The target is the flagellar FliJ protein from Methylococcaceae.

Target sequence: MKKSDRIKTLVELKAEQEKNALKGLGIYQRKLTELENQVESLKSYRNEYQESFNQLGRDGIKISQVLEFKSFIDKLDQAIEGQEHAMCLCKEELMQKRKMWESIHHKTNGLQKVLDSTIAVETQLKSRKEQSEMDERASRLGRNSKDGI

Starting binder sequence: MSREEALEFVLSALELHAKAVGLTEEELEEVKRAVYEEFEKLKDKEDLSPEEVGVKLVFEVKKGMEAVRERRSQ

Folding the sequences together gives this model.
């Protein structure tokens, strides 16, 4: 089994690790996008609810309705803050996952360079052997021709 | 706060919002039904907090109100 064949197996194993790290990174990226969309939707609804209440008019509005409105706005604001905190944590995790992937990617590239170099050395040795065998044959022919006298 | 308390909180806010924009009783009932259906689906997701349930119900209210608005524009 050639040295290059063993190194190729290691490259394939590292490439699989890199692929899995990239999948994990993608999961967190999609989670972040979803959280961003949820925050935007919550803020949009909060503004709609606020605007609708402002237009309801003061005639016929009970104190209980004003308190209910304020209580719900407070809950929406708490939910928005919670989601923004989750976004912050997700961004931090995404940064760590990207750093991990970059480390694995760098190591995979390093192994690939070792593989390429090993193949080049093996190819050069094969070419040297073939040239040496041709030179030996040519030298024998030339010696036999000269020695025939 | 419990999931049921989150549901009641969202439904009370929906009634106030519906009054402000002038939803008919049929339109309000339609949106309420969608909220109840979503609440029932979320019972299978035991890992959600009451706050997360409440947020999902708010999204259902938003979707229902938009559907009513779309029909009124035709």
């Amino acid at each position: 089994m050639k040295k290059s064949d063993r190194i190729k197996t290691l490259v394939e194993l590292k490439a699989e690790q890199e692929k899995n790290a990239l999948k994990g990174l993608g999961i967190y990226q999609r989670k972040l996008t979803e959280l961003e969309n949820q925050v935007e939707s919550l803020k949009s609804y909060r503004n709609e609810y606020q605007e609708s209440f402002n237009q309801l008019g003061r005639d016929g509005i009970k104190i209980s309705q004003v308190l209910e409105f304020k209580s719900f706005i407070d809950k929406l604001d708490q939910a928005i803050e919670g989601q923004e905190h989750a976004m912050c944590l997700c961004k931090e995790e995404l940064m760590q996952k990207r750093k991990m992937w970059e480390s694995i990617h760098h190591k995979t590239n390093g192994l690939q360079k070792v593989l390429d170099s090993t193949i080049a050395v093996e190819t050069q040795l094969k070419s040297r052997k073939e040239q040496s065998e041709m030179d030996e044959r040519a030298s024998r022919l030339g010696r036999n021709s000269k020695d025939g006298i | 706060m419990s999931r049921e308390e989150a549901l009641e909180f969202v439904l009370s806010a929906l009634e106030l919002h519906a009054k402000a924009v002038g939803l008919t009783e049929e339109e309000l009932e339609e949106v309420k039904r969608a909220v109840y259906e979503e609440f029932e689906k979320l019972k299978d997701k035991e890992d959600l907090s009451p706050e997360e349930v409440g947020v999902k119900l708010v999204f259902e209210v938003k979707k229902g109100m938009e559907a009513v608005r779309e029909r009124r524009s035709q």

All structures and binding outcomes here are computed predictions, not measurements.

## Step 1: positions 9, 20 and 62

The starting binder, our first reference, takes three substitutions: phenylalanine 9 to isoleucine, alanine 20 to glycine and lysine 62 to glutamate. Predicted target engagement falls sharply. In the reference, Phe9 lies against the target's Ser71, Phe72 and Lys75, Ala20 against Ser52 and Leu56, and Lys62 against Tyr45. The variant has no reliable placement. Losing an aromatic ring or bringing negative charge near the target's Glu48 could each contribute.

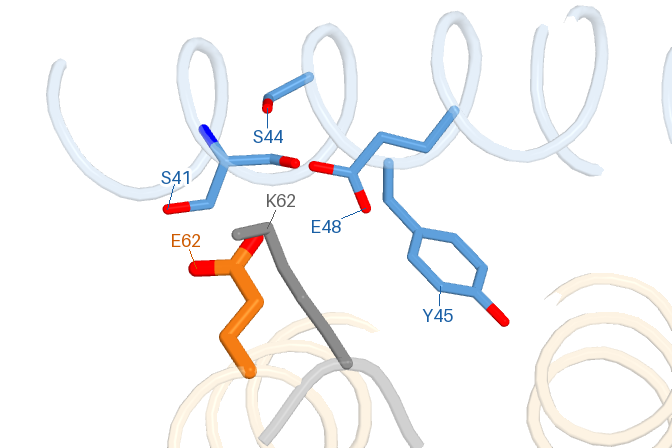
Lysine 62 to glutamate near the target's Tyr45 and Glu48, with the old side chain gray, the new one orange and target residues blue. These views use one predicted model apiece and draw its polar contacts as dashes; only those that persist from model to model count as bonds in the text.

## Step 2: positions 16, 59 and 62

Changing leucine 16 to arginine, phenylalanine 59 to leucine and lysine 62 to leucine makes predicted binding far worse, with no dependable pose. The reference's Leu16 nestles among the target's Phe53, Leu56, Gln65 and Phe69, while Phe59 covers Gln38, Ser41 and Leu42. Arginine plausibly suits the largely hydrophobic first site poorly, though its effect is not isolated.

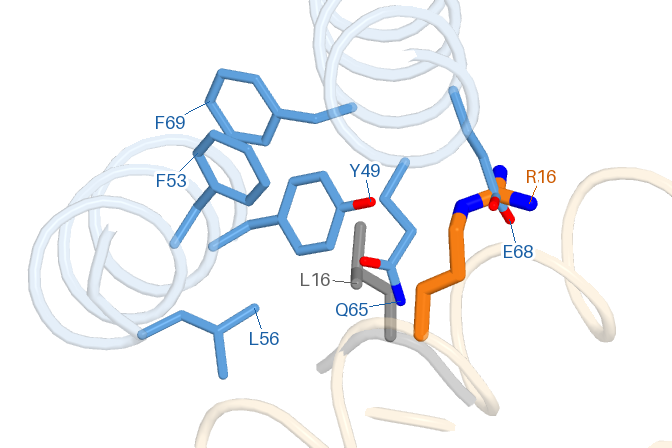
Leucine 16 to arginine, overlaid on the reference pose, near the target's Phe53, Leu56 and Phe69.

## Step 3: positions 13, 19 and 59

The mutant with alanine 13 to histidine, lysine 19 to phenylalanine and phenylalanine 59 to methionine should bind about as avidly as the reference. Position 13 keeps the target's Phe72 and trades Tyr49 for Glu68, position 19 stays on Leu56, and position 59 loses Leu42. Elsewhere, the binder's Lys56 gains a salt bridge to Glu34, while its His17 loses a hydrogen bond to Ser52. Gains and losses may cancel, and the reference stays.

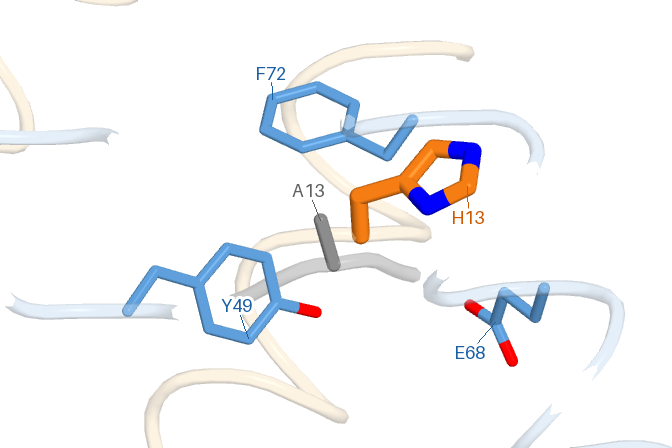
Alanine 13 to histidine beside the target's Tyr49, Glu68 and Phe72.

## Step 4: positions 16, 55 and 62

After leucine 16 to tyrosine, valine 55 to glutamate and lysine 62 to phenylalanine, the modelled interface is much less stable. No credible arrangement emerges. Tyrosine may crowd the site Leu16 fills, and glutamate puts a charge where Val55 meets the target's Leu42.

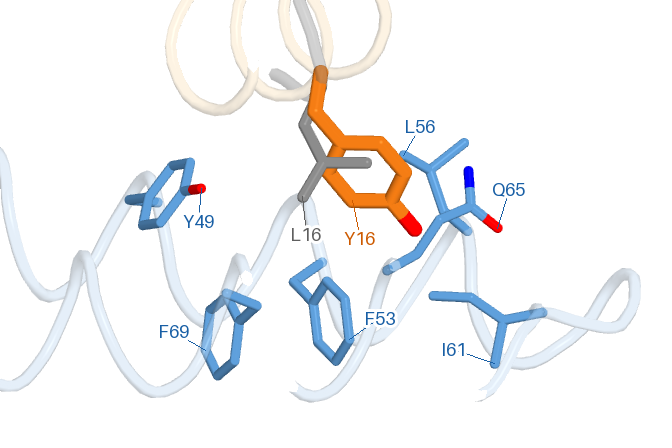
Leucine 16 to tyrosine among the target's Tyr49, Phe53, Leu56 and Phe69.

## Step 5: positions 13, 51 and 62

With alanine 13 to glycine, glutamate 51 to isoleucine and lysine 62 to isoleucine, the predicted interaction is greatly weakened. Gly13 only grazes the target's Tyr49 and Phe72, where alanine sits snugly. Position 51 remains marginal, and Ile62 keeps Tyr45 and adds Ser41. The binder's Val55 leaves Leu42, and its Val58 trades Leu76 for Leu42. Looser hydrophobic packing may explain the loss.

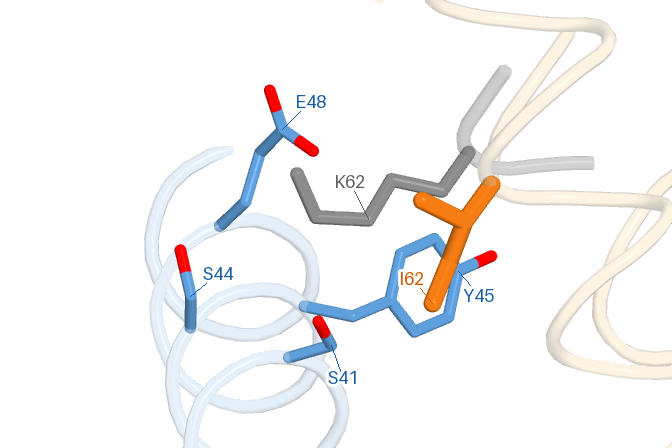
Lysine 62 to isoleucine near the target's Ser41, Ser44, Tyr45 and Glu48.

## Step 6: positions 9, 17 and 20

This variant carries phenylalanine 9 to lysine, histidine 17 to tyrosine and alanine 20 to histidine. It is predicted to be by far the weaker binder, and its position is unresolved. The reference's His17 hydrogen-bonds to the target's Tyr45 and Ser52 and rests against Tyr49. Larger residues at 17 and 20 may crowd this area, while Lys9 brings positive charge toward the target's Lys75.

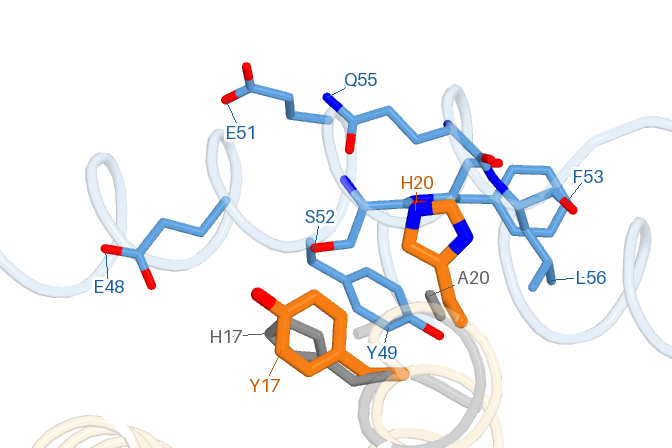
Histidine 17 to tyrosine and alanine 20 to histidine, overlaid on the reference pose, near the target's Tyr49, Ser52 and Leu56.

## Step 7: positions 12, 21 and 58

Serine 12 to glycine, valine 21 to isoleucine and valine 58 to threonine together strongly reduce computed engagement, leaving no trustworthy pose. Ser12 and Val21 only skim the target, but Val58 sits against its Tyr45, Phe72 and Leu76. A hydroxyl in that nonpolar patch is a possible cause, as is glycine loosening the binder's first helix.

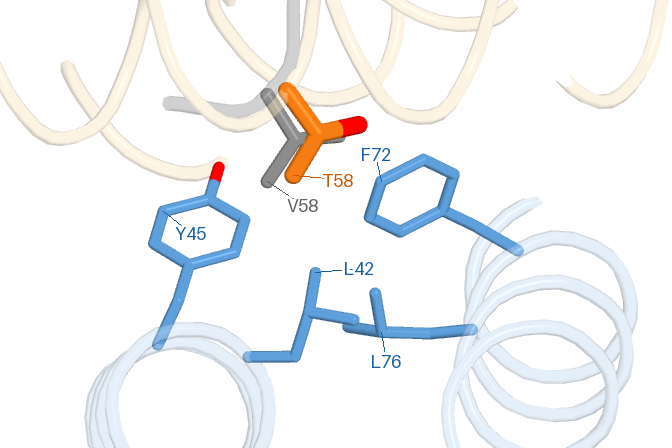
Valine 58 to threonine among the target's Leu42, Tyr45, Phe72 and Leu76.

## Step 8: position 69

Changing arginine 69 to lysine makes no appreciable difference to predicted binding. Arg69 just brushes the target's Glu48 and lysine has no lasting contact, so little seems at stake. The reference is unchanged.

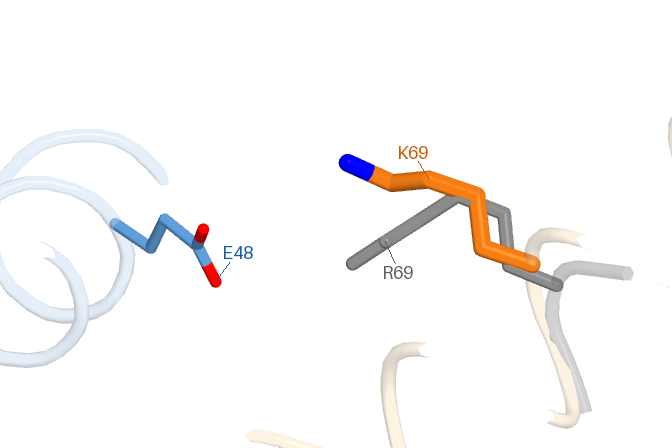
Arginine 69 to lysine near the target's Glu48.

## Step 9: position 72

The arginine 72 to lysine mutant is expected to bind much as the reference does. Neither side chain consistently reaches the target, and the charge is conserved. The substitution is not kept.

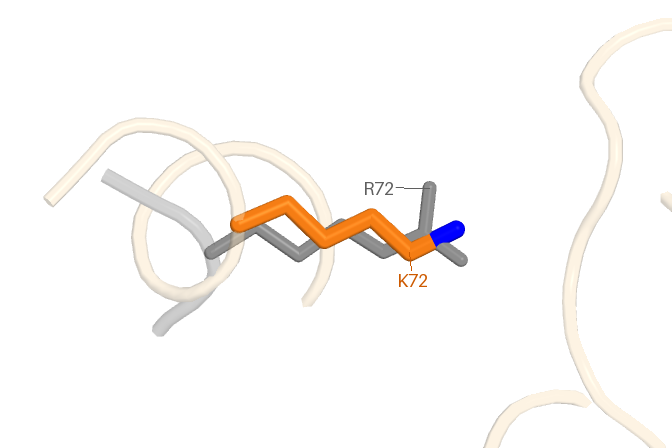
Arginine 72 to lysine, with no target residue close enough to draw.

## Step 10: position 13

With alanine 13 to glycine alone, the modelled interface is far less stable. Close contact with the target's Tyr49 and Phe72 dwindles to a graze, so this substitution could suffice to explain step 5. Since the variant with histidine holds up in step 3, the position probably needs a side chain, for packing or helix stability, without strictly requiring alanine.

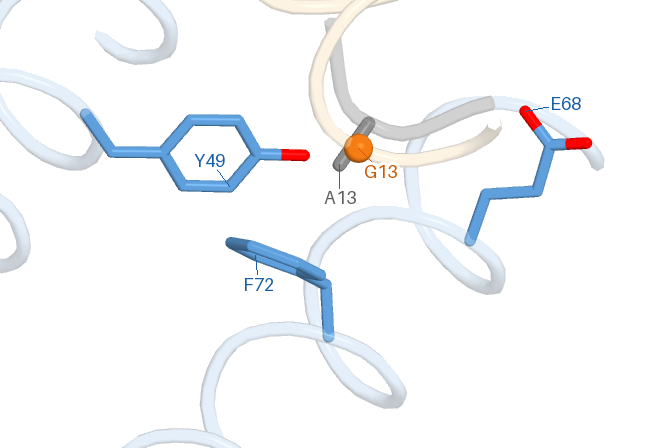
Alanine 13 to glycine beside the target's Tyr49, Glu68 and Phe72.

## Step 11: positions 12, 13 and 36

In the variant with serine 12 to asparagine, alanine 13 to proline and tyrosine 36 to arginine, the computed interaction weakens greatly. Pro13 keeps the target's Phe72 but loses Tyr49, position 12 loses its faint touch on Glu68, and position 36 stays off the interface. The binder's Phe59 leaves Gln38 and Leu42, although its Lys62 gains a salt bridge to Glu48. Proline may distort the first helix.

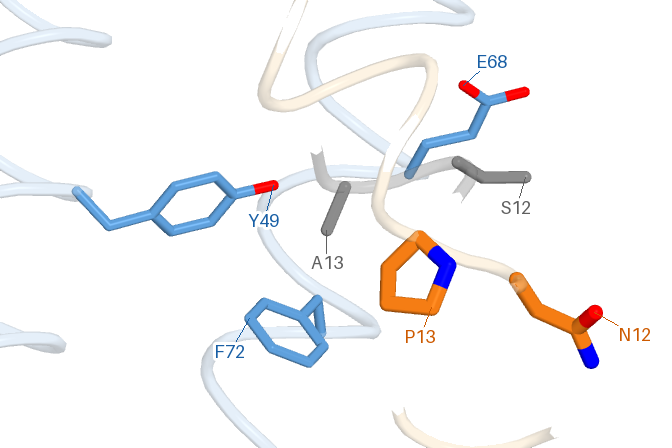
Alanine 13 to proline and serine 12 to asparagine near the target's Tyr49, Glu68 and Phe72.

## Step 12: position 17

The histidine 17 to leucine variant is predicted to be a much weaker binder than the reference. It finds no convincing pose. Leucine offers neither a flat ring against the target's Tyr45 and Tyr49 nor side-chain hydrogen bonds, which suggests this site wants histidine's particular shape and polarity.

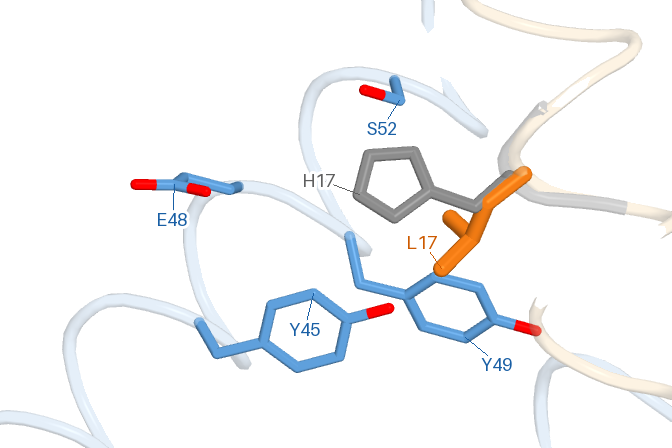
Histidine 17 to leucine, overlaid on the reference pose, near the target's Tyr45, Glu48, Tyr49 and Ser52.

## Step 13: position 20

Alanine 20 to glycine, on its own, improves predicted engagement. Where alanine presses on the target's Ser52 and Leu56, glycine only skims them and Gln55. The binder's Val10 now reaches Phe72 and its Leu16 adds Tyr49 and Glu68, though His17 loses its hydrogen bond to Ser52. Removing the methyl group may let the helix settle more closely. The loss in step 1 therefore probably involves the other substitutions there. This variant becomes the reference.

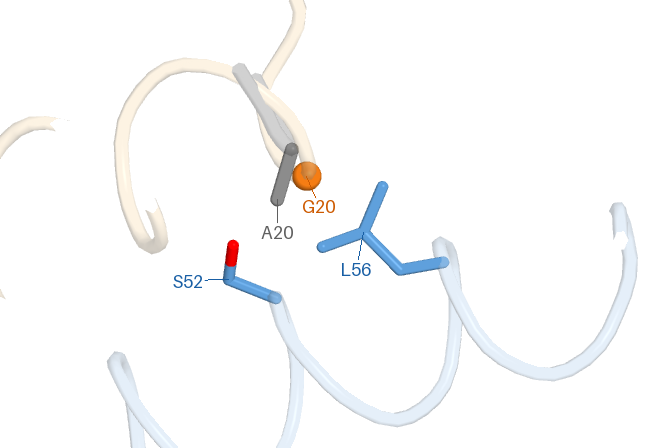
Alanine 20 to glycine opposite the target's Ser52 and Leu56.

## Step 14: positions 21, 51 and 62

Changing valine 21 to threonine, glutamate 51 to leucine and lysine 62 to tyrosine makes modelled binding far worse, and the pose is uncertain. Positions 21 and 51 are peripheral, whereas Lys62 lies along the target's Ser41 and Tyr45. Every replacement of Lys62 accompanies a large predicted loss, but always alongside other substitutions.

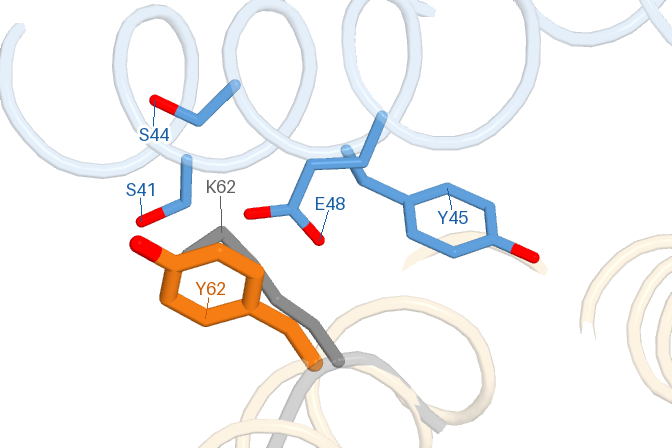
Lysine 62 to tyrosine near the target's Ser41, Ser44, Tyr45 and Glu48.

## Step 15: positions 55, 58 and 59

The mutant with valine 55 to threonine, valine 58 to methionine and phenylalanine 59 to leucine should bind more avidly than the reference. Position 55 moves from the target's Leu42 to Ala79 and Gln83. Met58 keeps Tyr45, Phe72 and Leu76 and adds Lys75, while Leu59 holds Gln38 and Leu42 but releases Ser41.

The binder's Ser12 gains a hydrogen bond to Glu68, His17 loses its bond to Tyr45, and the recent Val10 contact with Phe72 and Leu16 contact with Tyr49 lapse. Flexible methionine may fill its patch better, but no single substitution can be credited. All three enter the reference.

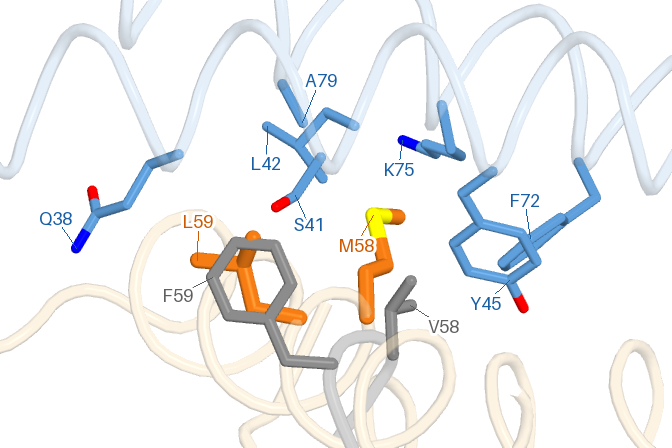
Valine 58 to methionine and phenylalanine 59 to leucine near the target's Gln38, Leu42, Tyr45, Phe72 and Lys75.

## Step 16: position 69

After arginine 69 to lysine in this reference, the predicted interface is about as stable as before. Arg69 now forms a salt bridge with the target's Glu48, and lysine preserves it, so either positive side chain seems adequate. Arginine stays.

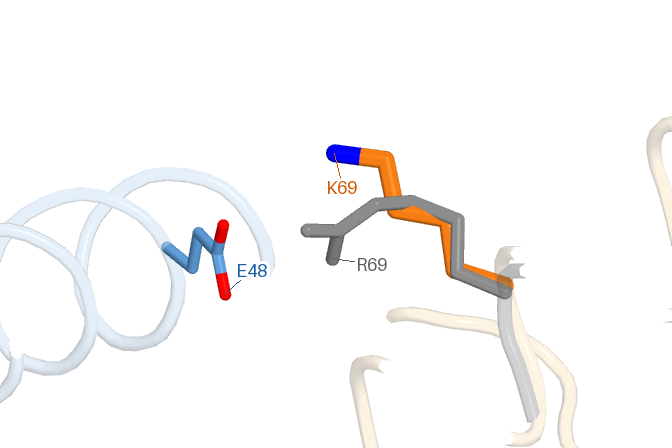
Arginine 69 to lysine beside the target's Glu48.

## The resulting design

The best design comes from step 15 and carries Gly20, Thr55, Met58 and Leu59. It has a confidently modelled interface and is predicted to bind far better than the starting binder.

Final sequence: MSREEALEFVLSALELHAKGVGLTEEELEEVKRAVYEEFEKLKDKEDLSPEEVGTKLMLEVKKGMEAVRERRSQ

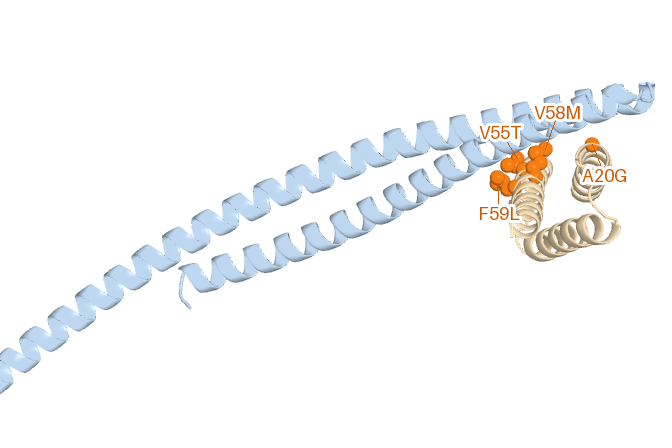
The final complex, with the target pale blue, the binder pale orange and side chains that differ from the start as orange spheres.

## What the predictions favor

On the binder's first helix, the predictions favor Phe9 and Ala13 against the target's Phe72, Leu16 in the hydrophobic site around Phe53, Leu56 and Phe69, and His17 beside Tyr45 and Tyr49. Ser12 offers a hydrogen bond to Glu68. Glycine is favored at 20, facing Ser52 and Leu56.

On the third helix, Thr55, Met58 and Leu59 are favored as a set: a small polar residue near the target's Gln83, and nonpolar ones against Phe72, Leu76 and Leu42. Lys62 and a positive residue at 69 complement the target's Glu48.

The clearest things to avoid are glycine at 13 and leucine at 17. Evidence from combined substitutions also cautions against replacing Phe9, Leu16 or Lys62, and against proline at 13, bulk at 17 or 20, glutamate at 55 and threonine at 58.